# Tuning a minibinder against the TRUD domain of pseudouridine synthase D

The starting design is an 81-residue minibinder set against the TRUD domain of tRNA pseudouridine synthase D from Haemophilus influenzae. All structures and binding effects here are computed, and would need confirming by experiment.

Target sequence: GFPNYFTEQRFGREGHNLTQALRWAQGEIKVKDRKKRSFYLSAARSEIFNLVVAARIAKGATNQVLPNDIVQLAGSHSWFKADEKEDLNALQVRLENQDILLTAPLIGEDILAASDIENEIVNQHSVFDPLMKQERMKAARRPLLMKAKGFSWAFEL

Starting binder sequence: MKVRIRIFNVNGELVKDDTYDIEEEDVDYFFRNILPTFADDLVQQIDPDVLGSGEVTVYADLFDDDGNQVMPTRTLYILVN

In silico complex, binder last:
Amino acid sequence: GFPNYFTEQRFGREGHNLTQALRWAQGEIKVKDRKKRSFYLSAARSEIFNLVVAARIAKGATNQVLPNDIVQLAGSHSWFKADEKEDLNALQVRLENQDILLTAPLIGEDILAASDIENEIVNQHSVFDPLMKQERMKAARRPLLMKAKGFSWAFEL
Amino acid sequence: MKVRIRIFNVNGELVKDDTYDIEEEDVDYFFRNILPTFADDLVQQIDPDVLGSGEVTVYADLFDDDGNQVMPTRTLYILVN
Repeated sequence: GFPNYFTEQRFGREGHNLTQALRWAQGEIKVKDRKKRSFYLSAARSEIFNLVVAARIAKGATNQVLPNDIVQLAGSHSWFKADEKEDLNALQVRLENQDILLTAPLIGEDILAASDIENEIVNQHSVFDPLMKQERMKAARRPLLMKAKGFSWAFEL
Repeated sequence: MKVRIRIFNVNGELVKDDTYDIEEEDVDYFFRNILPTFADDLVQQIDPDVLGSGEVTVYADLFDDDGNQVMPTRTLYILVN
């Protein structure tokens, strides 16, 4: 096969839940316990989100709208893709004015293609695709950089 | 070890109270990396009419096998439209 060397080593270092999530995705184990399934699904979704964030940090792209980014309207859960119909320079101004937020994905069966950086990371973890479909996990978007207010996550208002 | 997750709706009413088994080796990674995603996934499974629109509070508590709480309660606030 074509295993993602970086991903497999990282999962093996990050503990039992992530290791078990990967083994479950590969068909090496069966997971019947509903609560364990929830843990393993959230572990995989969180890790891949974190890898996308890390990739954007590495490229210096945490405050830059990239082609095909999926961006979220500030103060809502509404989002849209910065595809070829969009003026990226105008969107950059909106990002700087905090009118929109950059996002990264929580993988799911209905995930959409986005920026090249994001697509590369998501595609490297396609081993999870059958699990996302089996468990009917819906893809979601999460703001790339969350601004803490004390010890809380708040984007609305 | 056990993680107890309590979720309070926008009116401060308890709407979920579950306990999950967790291996000791997973505790640090869970609380640093998984908990926000796990809490959000659980919140999204709750009936919107029960949850409401606004700020939802999630508490995560860690207990050893003897039932002793072994770290301060972790609190997350999740905004729901």

The binder lays its first helix along a target helix. Its F30, I34 and F38 cover a patch formed by target S38, F39, S42 and A43. Further along, binder T37 touches target L106 and hydrogen-bonds to R142, while binder D41 pairs with target R45. Near the start of the binder helix, D26 hydrogen-bonds to the backbone of target H16 and N17. Alongside, the binder's second strand places Y20 against target K35 and F39.

Each step mutates the working design, the best binder so far.

## Step 1: Y20I

The predicted interaction between the target and the Y20I variant suffers badly. The tyrosine lies against target K35 and F39, and with isoleucine no reliable pose emerges. A shorter, branched side chain probably cannot replace the ring's broad face. Y20 stays.

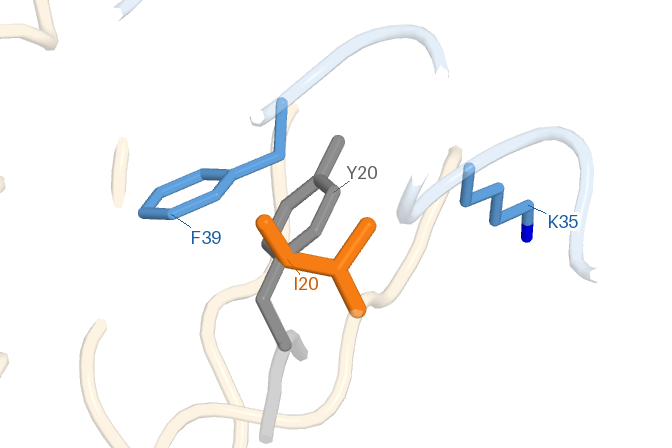
Y20I beside target K35 and F39, with the old side chain gray, the new one orange and target residues blue. Here and below, any dashes link polar atoms that lie close in one sampled model; the discussion ignores those that don't recur across predictions.

## Step 2: P36Y and T37Q

Together, P36Y and T37Q render the binder far less sticky in the model. Originally, binder P36 rests on target W153, and binder T37 fits among target S42, S46, L106 and R142. The variant cannot be placed with confidence. Crowding along the helix is plausible, but either mutation could be responsible, and both are dropped.

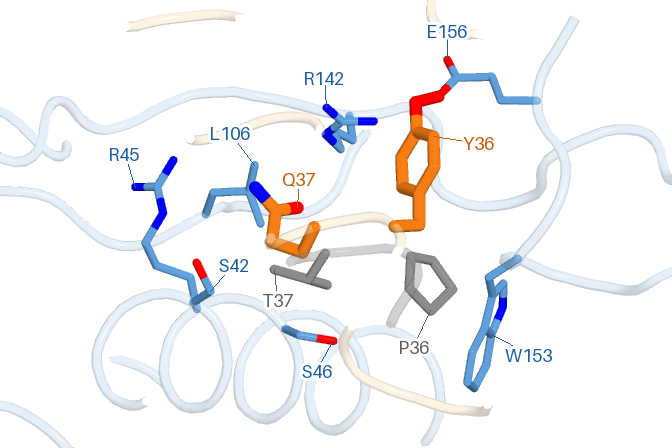
P36Y and T37Q with target S42, R45, S46, L106, R142, W153 and E156.

## Step 3: I34T

I34T is predicted to be roughly affinity-neutral. Threonine touches target S42 and A43 just as isoleucine does, suggesting that either beta-branched side chain serves against these small residues. The working design keeps I34.

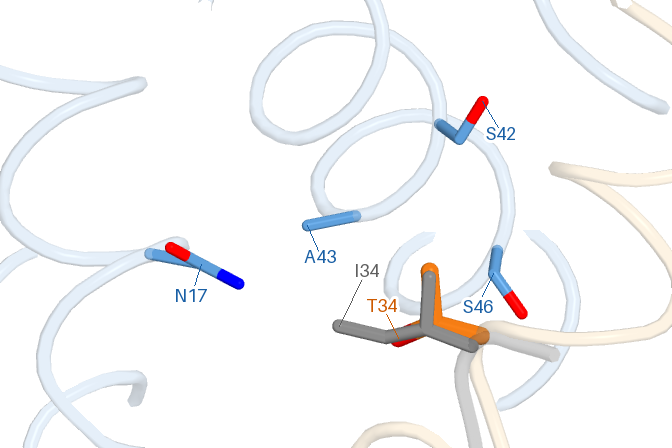
I34T with target N17, S42, A43 and S46.

## Step 4: N81T

For N81T, computed binding is on par with that of the working design. The binder's last residue only grazes target H77 in either form, so its chemistry probably matters little. The pose shifts without a clear benefit, and the mutation is not kept.

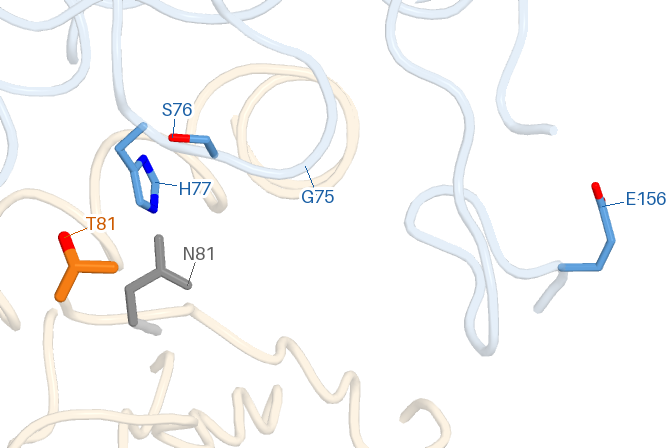
N81T near target G75, S76, H77 and E156.

## Step 5: I34M

The modelled interaction benefits greatly from I34M. Methionine retains the contacts with target S42 and A43 and also reaches F39. Its longer, flexible chain likely completes the nonpolar cluster around that ring. The pose shifts too, adding hydrogen bonds from binder E25 to the target H16 backbone and from binder D26 to target N17. M34 enters the working design.

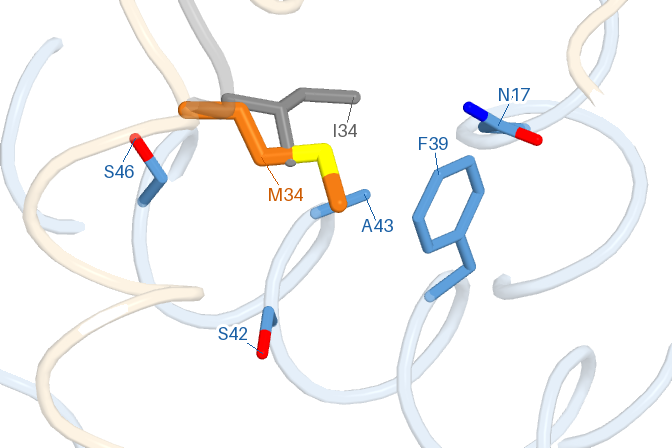
I34M with target N17, F39, S42, A43 and S46.

## Step 6: D18T

D18T is expected to leave the binder less sticky. On the second strand, the aspartate lies against target K35, whereas threonine scarcely reaches it. Removing a negative charge beside lysine may be the cost, though the pose also moves and binder I22 loses touch with target F39. D18 stays.

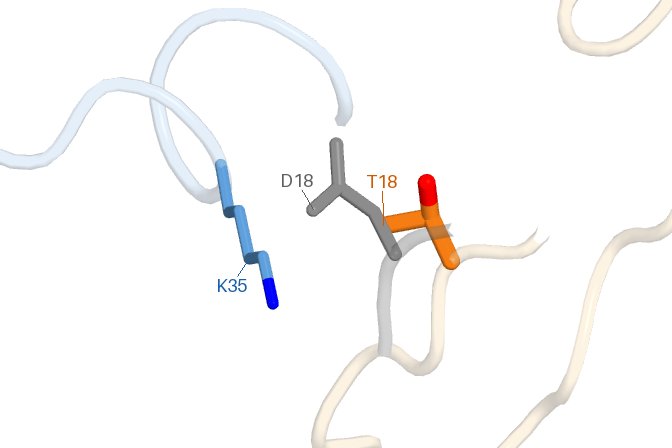
D18T beside target K35.

## Step 7: E55Y and T75L

The prediction for E55Y with T75L is reduced affinity. These positions, on the third and fourth strands, start with little or no target contact. Now the tyrosine meets target L157 and the leucine meets target W153. The added contacts do not explain the loss, although binder R32 also approaches the like charge of target K149. Neither mutation is kept.

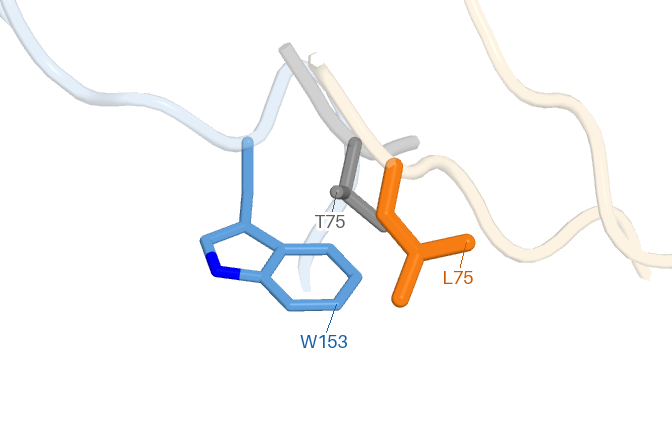
T75L beside target W153.

## Step 8: T37V and D40E

With T37V and D40E, predicted binding is slightly stronger than the working design's. Valine gives up threonine's hydrogen bond to target R142 and its contact with S42, but nestles against S46, L106 and R142. At binder position 40, glutamate forms a salt bridge to target R142, where aspartate had no steady partner. The arginine thus trades one polar partner for another. Neither mutation can take sole credit, and both are carried forward.

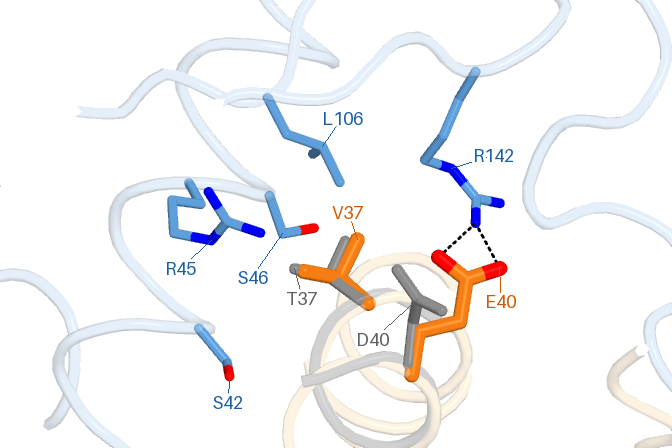
T37V and D40E with target S42, R45, S46, L106 and R142.

## Step 9: E23N and N81S

The computed interaction is essentially unaffected by E23N with N81S. In the binder's loop, asparagine leans on target H16 as glutamate did, while the terminal serine loses only a glancing contact with target H77. The pose shifts, but the charge at position 23 appears dispensable. The working design is unchanged.

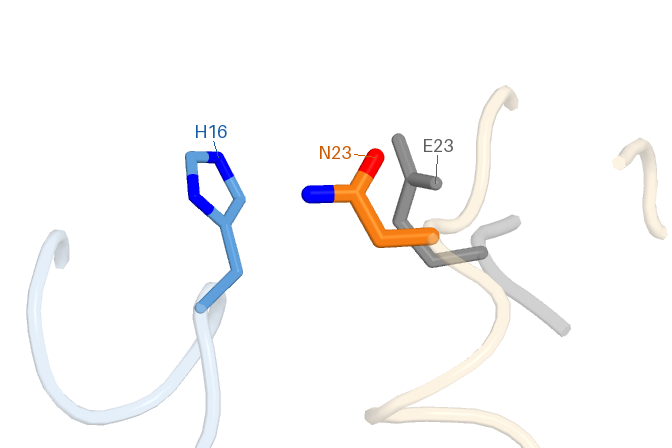
E23N beside target H16.

## Step 10: D41S

In the prediction, D41S makes the binder much less sticky. From the helix, aspartate hydrogen-bonds to target S42 and forms a salt bridge with R45. Serine, shorter and uncharged, only brushes these residues and target M137. The carboxylate looks like an anchor, and D41 stays.

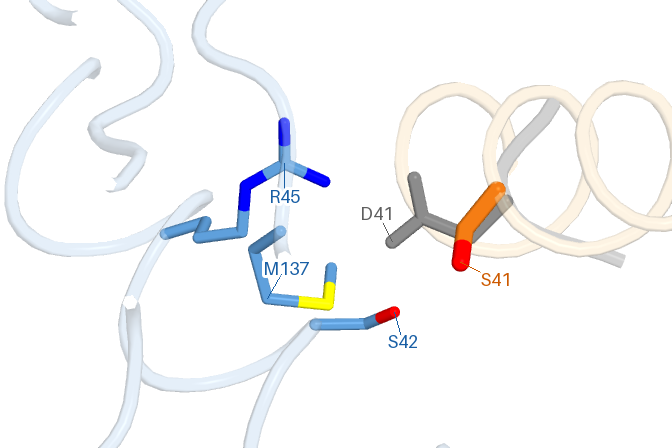
D41S with target S42, R45 and M137.

## Step 11: R32Y

R32Y comes out as affinity-reducing in the model. The arginine has no stable target contact, while tyrosine reaches from the helix to target F6 and R10. However, the pose shifts, breaking the salt bridge from binder D18 to target K35 and a hydrogen bond from binder D26 to target N17. The new packing may not repay those losses. R32 stays.

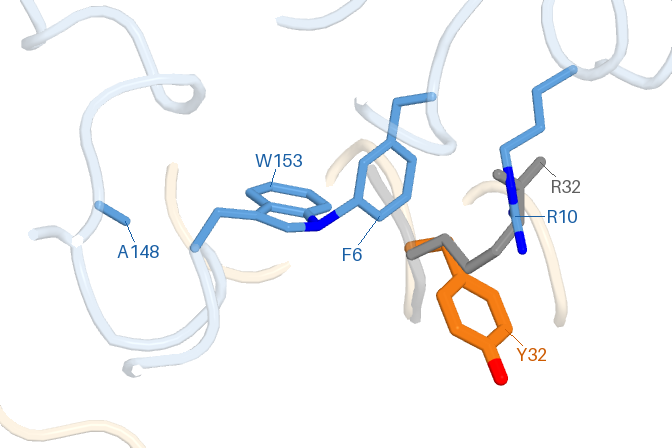
R32Y with target F6, R10, A148 and W153.

## Step 12: D21Y and E40D

The variant carrying D21Y and E40D is predicted to bind about as well as the working design. Binder position 21 only skims target F39 either way. Aspartate at 40 now keeps the salt bridge to target R142, although binder V37 loses its contact with that arginine. Either acid seems workable in this setting, and the working design retains D21 and E40.

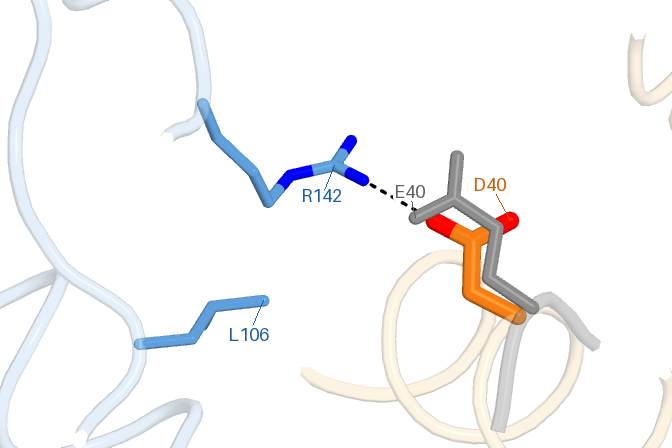
E40D with target L106 and R142.

## Step 13: V37Q

The modelled interaction suffers severely with V37Q. Valine fits against target S46, L106 and R142, but glutamine keeps only L106, and binder D41 loses its hydrogen bond to target S42. This spot seems to suit a compact side chain better than a long polar one. Glutamine may therefore have contributed to the loss in step 2. V37 stays.

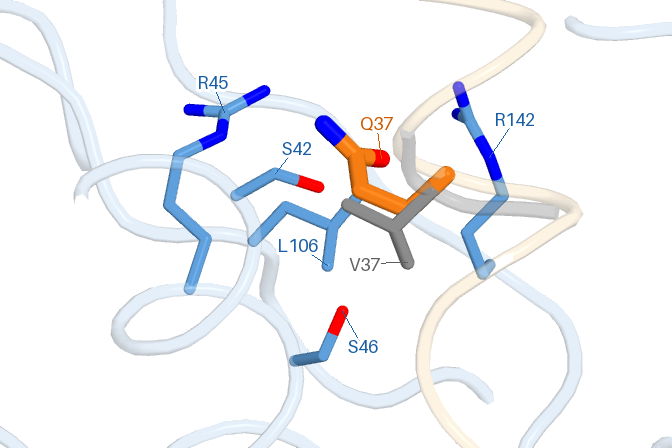
V37Q with target S42, R45, S46, L106 and R142.

## Step 14: Y29N

Y29N renders the binder stickier in the prediction. The tyrosine lies against target L18 and E47 and hydrogen-bonds to the latter, whereas asparagine makes no lasting target contact. The contacts do not account for the gain. Perhaps accommodating the ring costs more than its interactions return. N29 joins the working design.

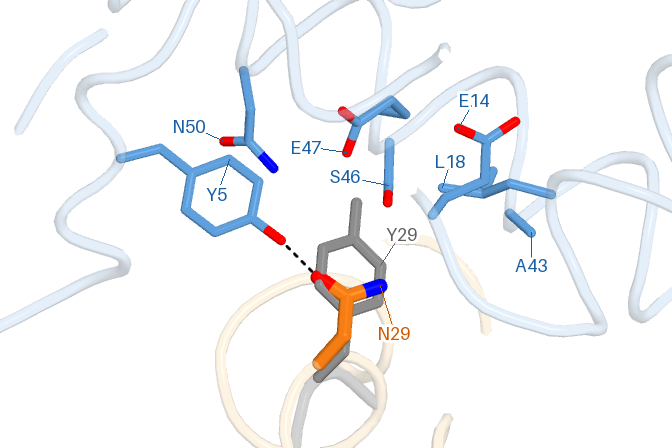
Y29N with target Y5, E14, L18, A43, S46, E47 and N50.

## Step 15: N33E and V37Y

N33E with V37Y is computed to be strongly affinity-reducing. Beforehand, binder N33 just brushes target S46 and N50, and binder V37 sits against target S46, L106 and R142. Afterward there is no dependable pose to inspect. Tyrosine may be too large for position 37, but the new charge at 33 could also contribute. Both are discarded.

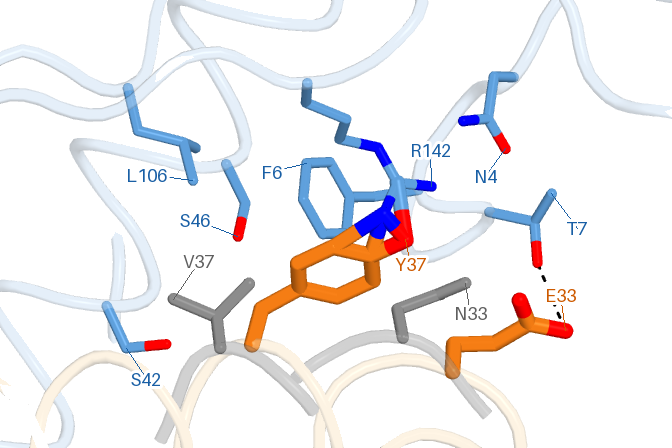
N33E and V37Y with target N4, F6, T7, S42, S46, L106 and R142.

## Step 16: Y20E

Predicted binding of the Y20E variant is far weaker than that of the working design. Once again, removing the ring that rests on target K35 and F39 leaves no trustworthy pose. Glutamate could in principle pair with the lysine, but this result and Y20I together suggest that aromatic packing matters more. Y20 stays.

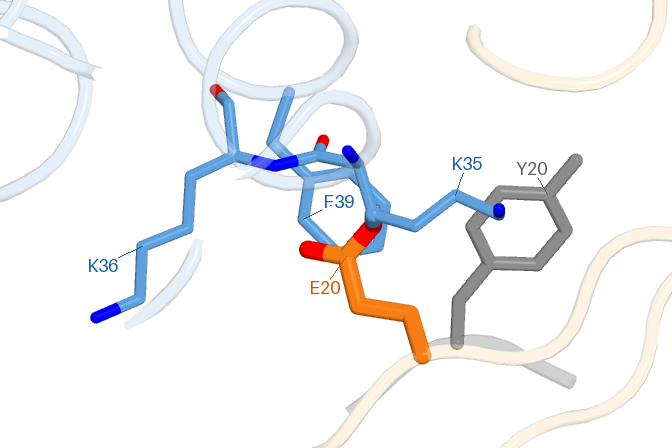
Y20E with target K35, K36 and F39.

## Step 17: M34V and V37T

The predicted interaction suffers heavily under M34V and V37T. Valine at 34 still touches target S42, A43 and S46 but falls short of F39. Threonine at 37 recovers its hydrogen bond to target R142 while losing S46, and the pose shifts. Lost reach toward target F39 would agree with step 5, though the two effects cannot be separated. Neither mutation is kept.

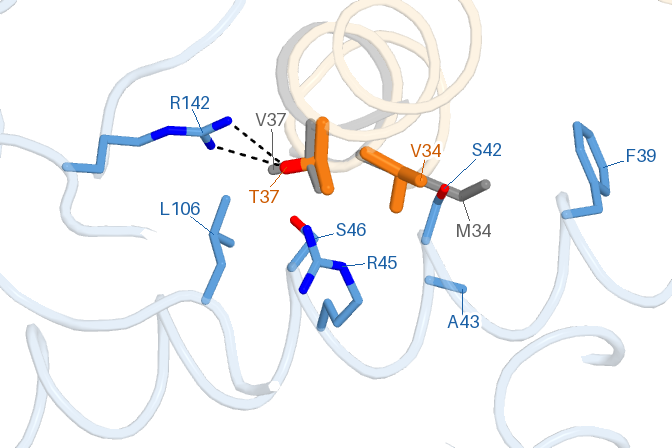
M34V and V37T with target F39, S42, A43, R45, S46, L106 and R142.

## Step 18: N29L and M34Y

N29L and M34Y together make the modelled binder less sticky. Leucine only grazes target F11 and G15. Tyrosine hydrogen-bonds to target E47 but gives up methionine's contacts with F39 and S42. As the pose moves, binder V37 and E40 both let go of target R142. These losses plausibly outweigh the new bond, though neither mutation is tested alone. The working design stands.

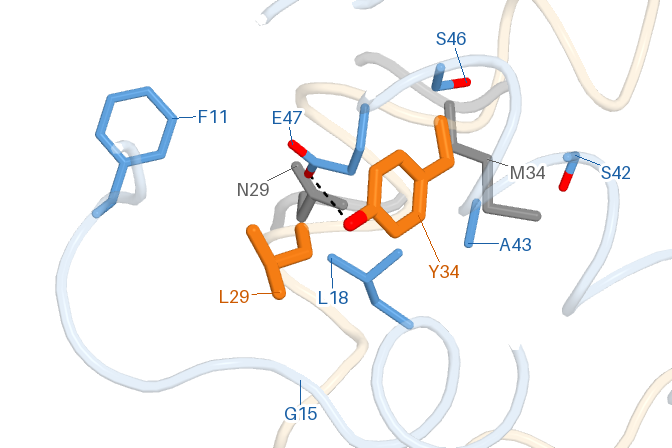
N29L and M34Y with target F11, G15, L18, S42, A43, S46 and E47.

## Step 19: D26N

D26N is predicted to be sharply affinity-reducing. Aspartate tucks against target G15, H16 and N17, hydrogen-bonding to the backbone of H16 and N17. Asparagine bonds to the G15 backbone instead, in a shifted pose. A carboxylate suits the exposed backbone NH groups at the start of a helix, which probably explains why a neutral amide of similar size substitutes so poorly. D26 stays.

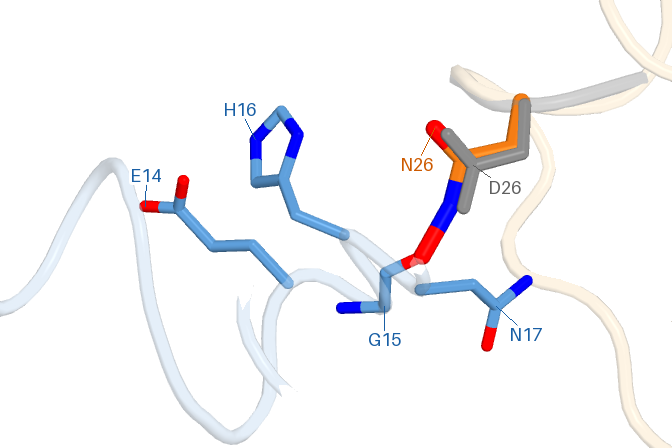
D26N with target E14, G15, H16 and N17, the old binder laid onto the new pose.

## The final design

The best design is the one reached in step 14, carrying Y29N, I34M, T37V and D40E. Its predicted binding is far better than the starting design's, and its interface is modelled with confidence.

Final binder sequence: MKVRIRIFNVNGELVKDDTYDIEEEDVDNFFRNMLPVFAEDLVQQIDPDVLGSGEVTVYADLFDDDGNQVMPTRTLYILVN

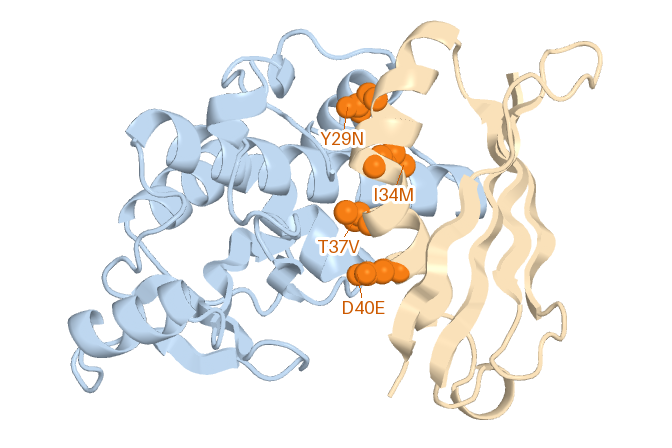
The whole final complex, with the target pale blue, the binder pale orange and side chains that differ from the start as orange spheres.

## What this target wants from a binder

The predictions favor a nonpolar cluster around target F39, supplied by binder Y20, I22, F30, M34 and F38. Tyrosine at 20 far outperforms isoleucine or glutamate. At 34, a long, flexible side chain that reaches the target's ring gives the largest gain, while isoleucine and threonine stop short. Position 37 appears to need a compact residue against target S46 and L106, with valine in the best design.

Around this core, the models favor acids on the binder: D26 at the backbone of target H16 and N17, D41 at target S42 and R45, and, less decisively, D18 beside target K35. Either acid at binder position 40 can pair with target R142. At binder position 29, asparagine is preferred to tyrosine despite making less contact.

The predictions argue against neutralizing binder D26 or D41, removing the ring at 20, or placing long or bulky residues at 37. They also give no support to adding large side chains at the rim simply to touch more target, since the variants that do so at binder positions 32, 55 and 75 have weaker predicted binding.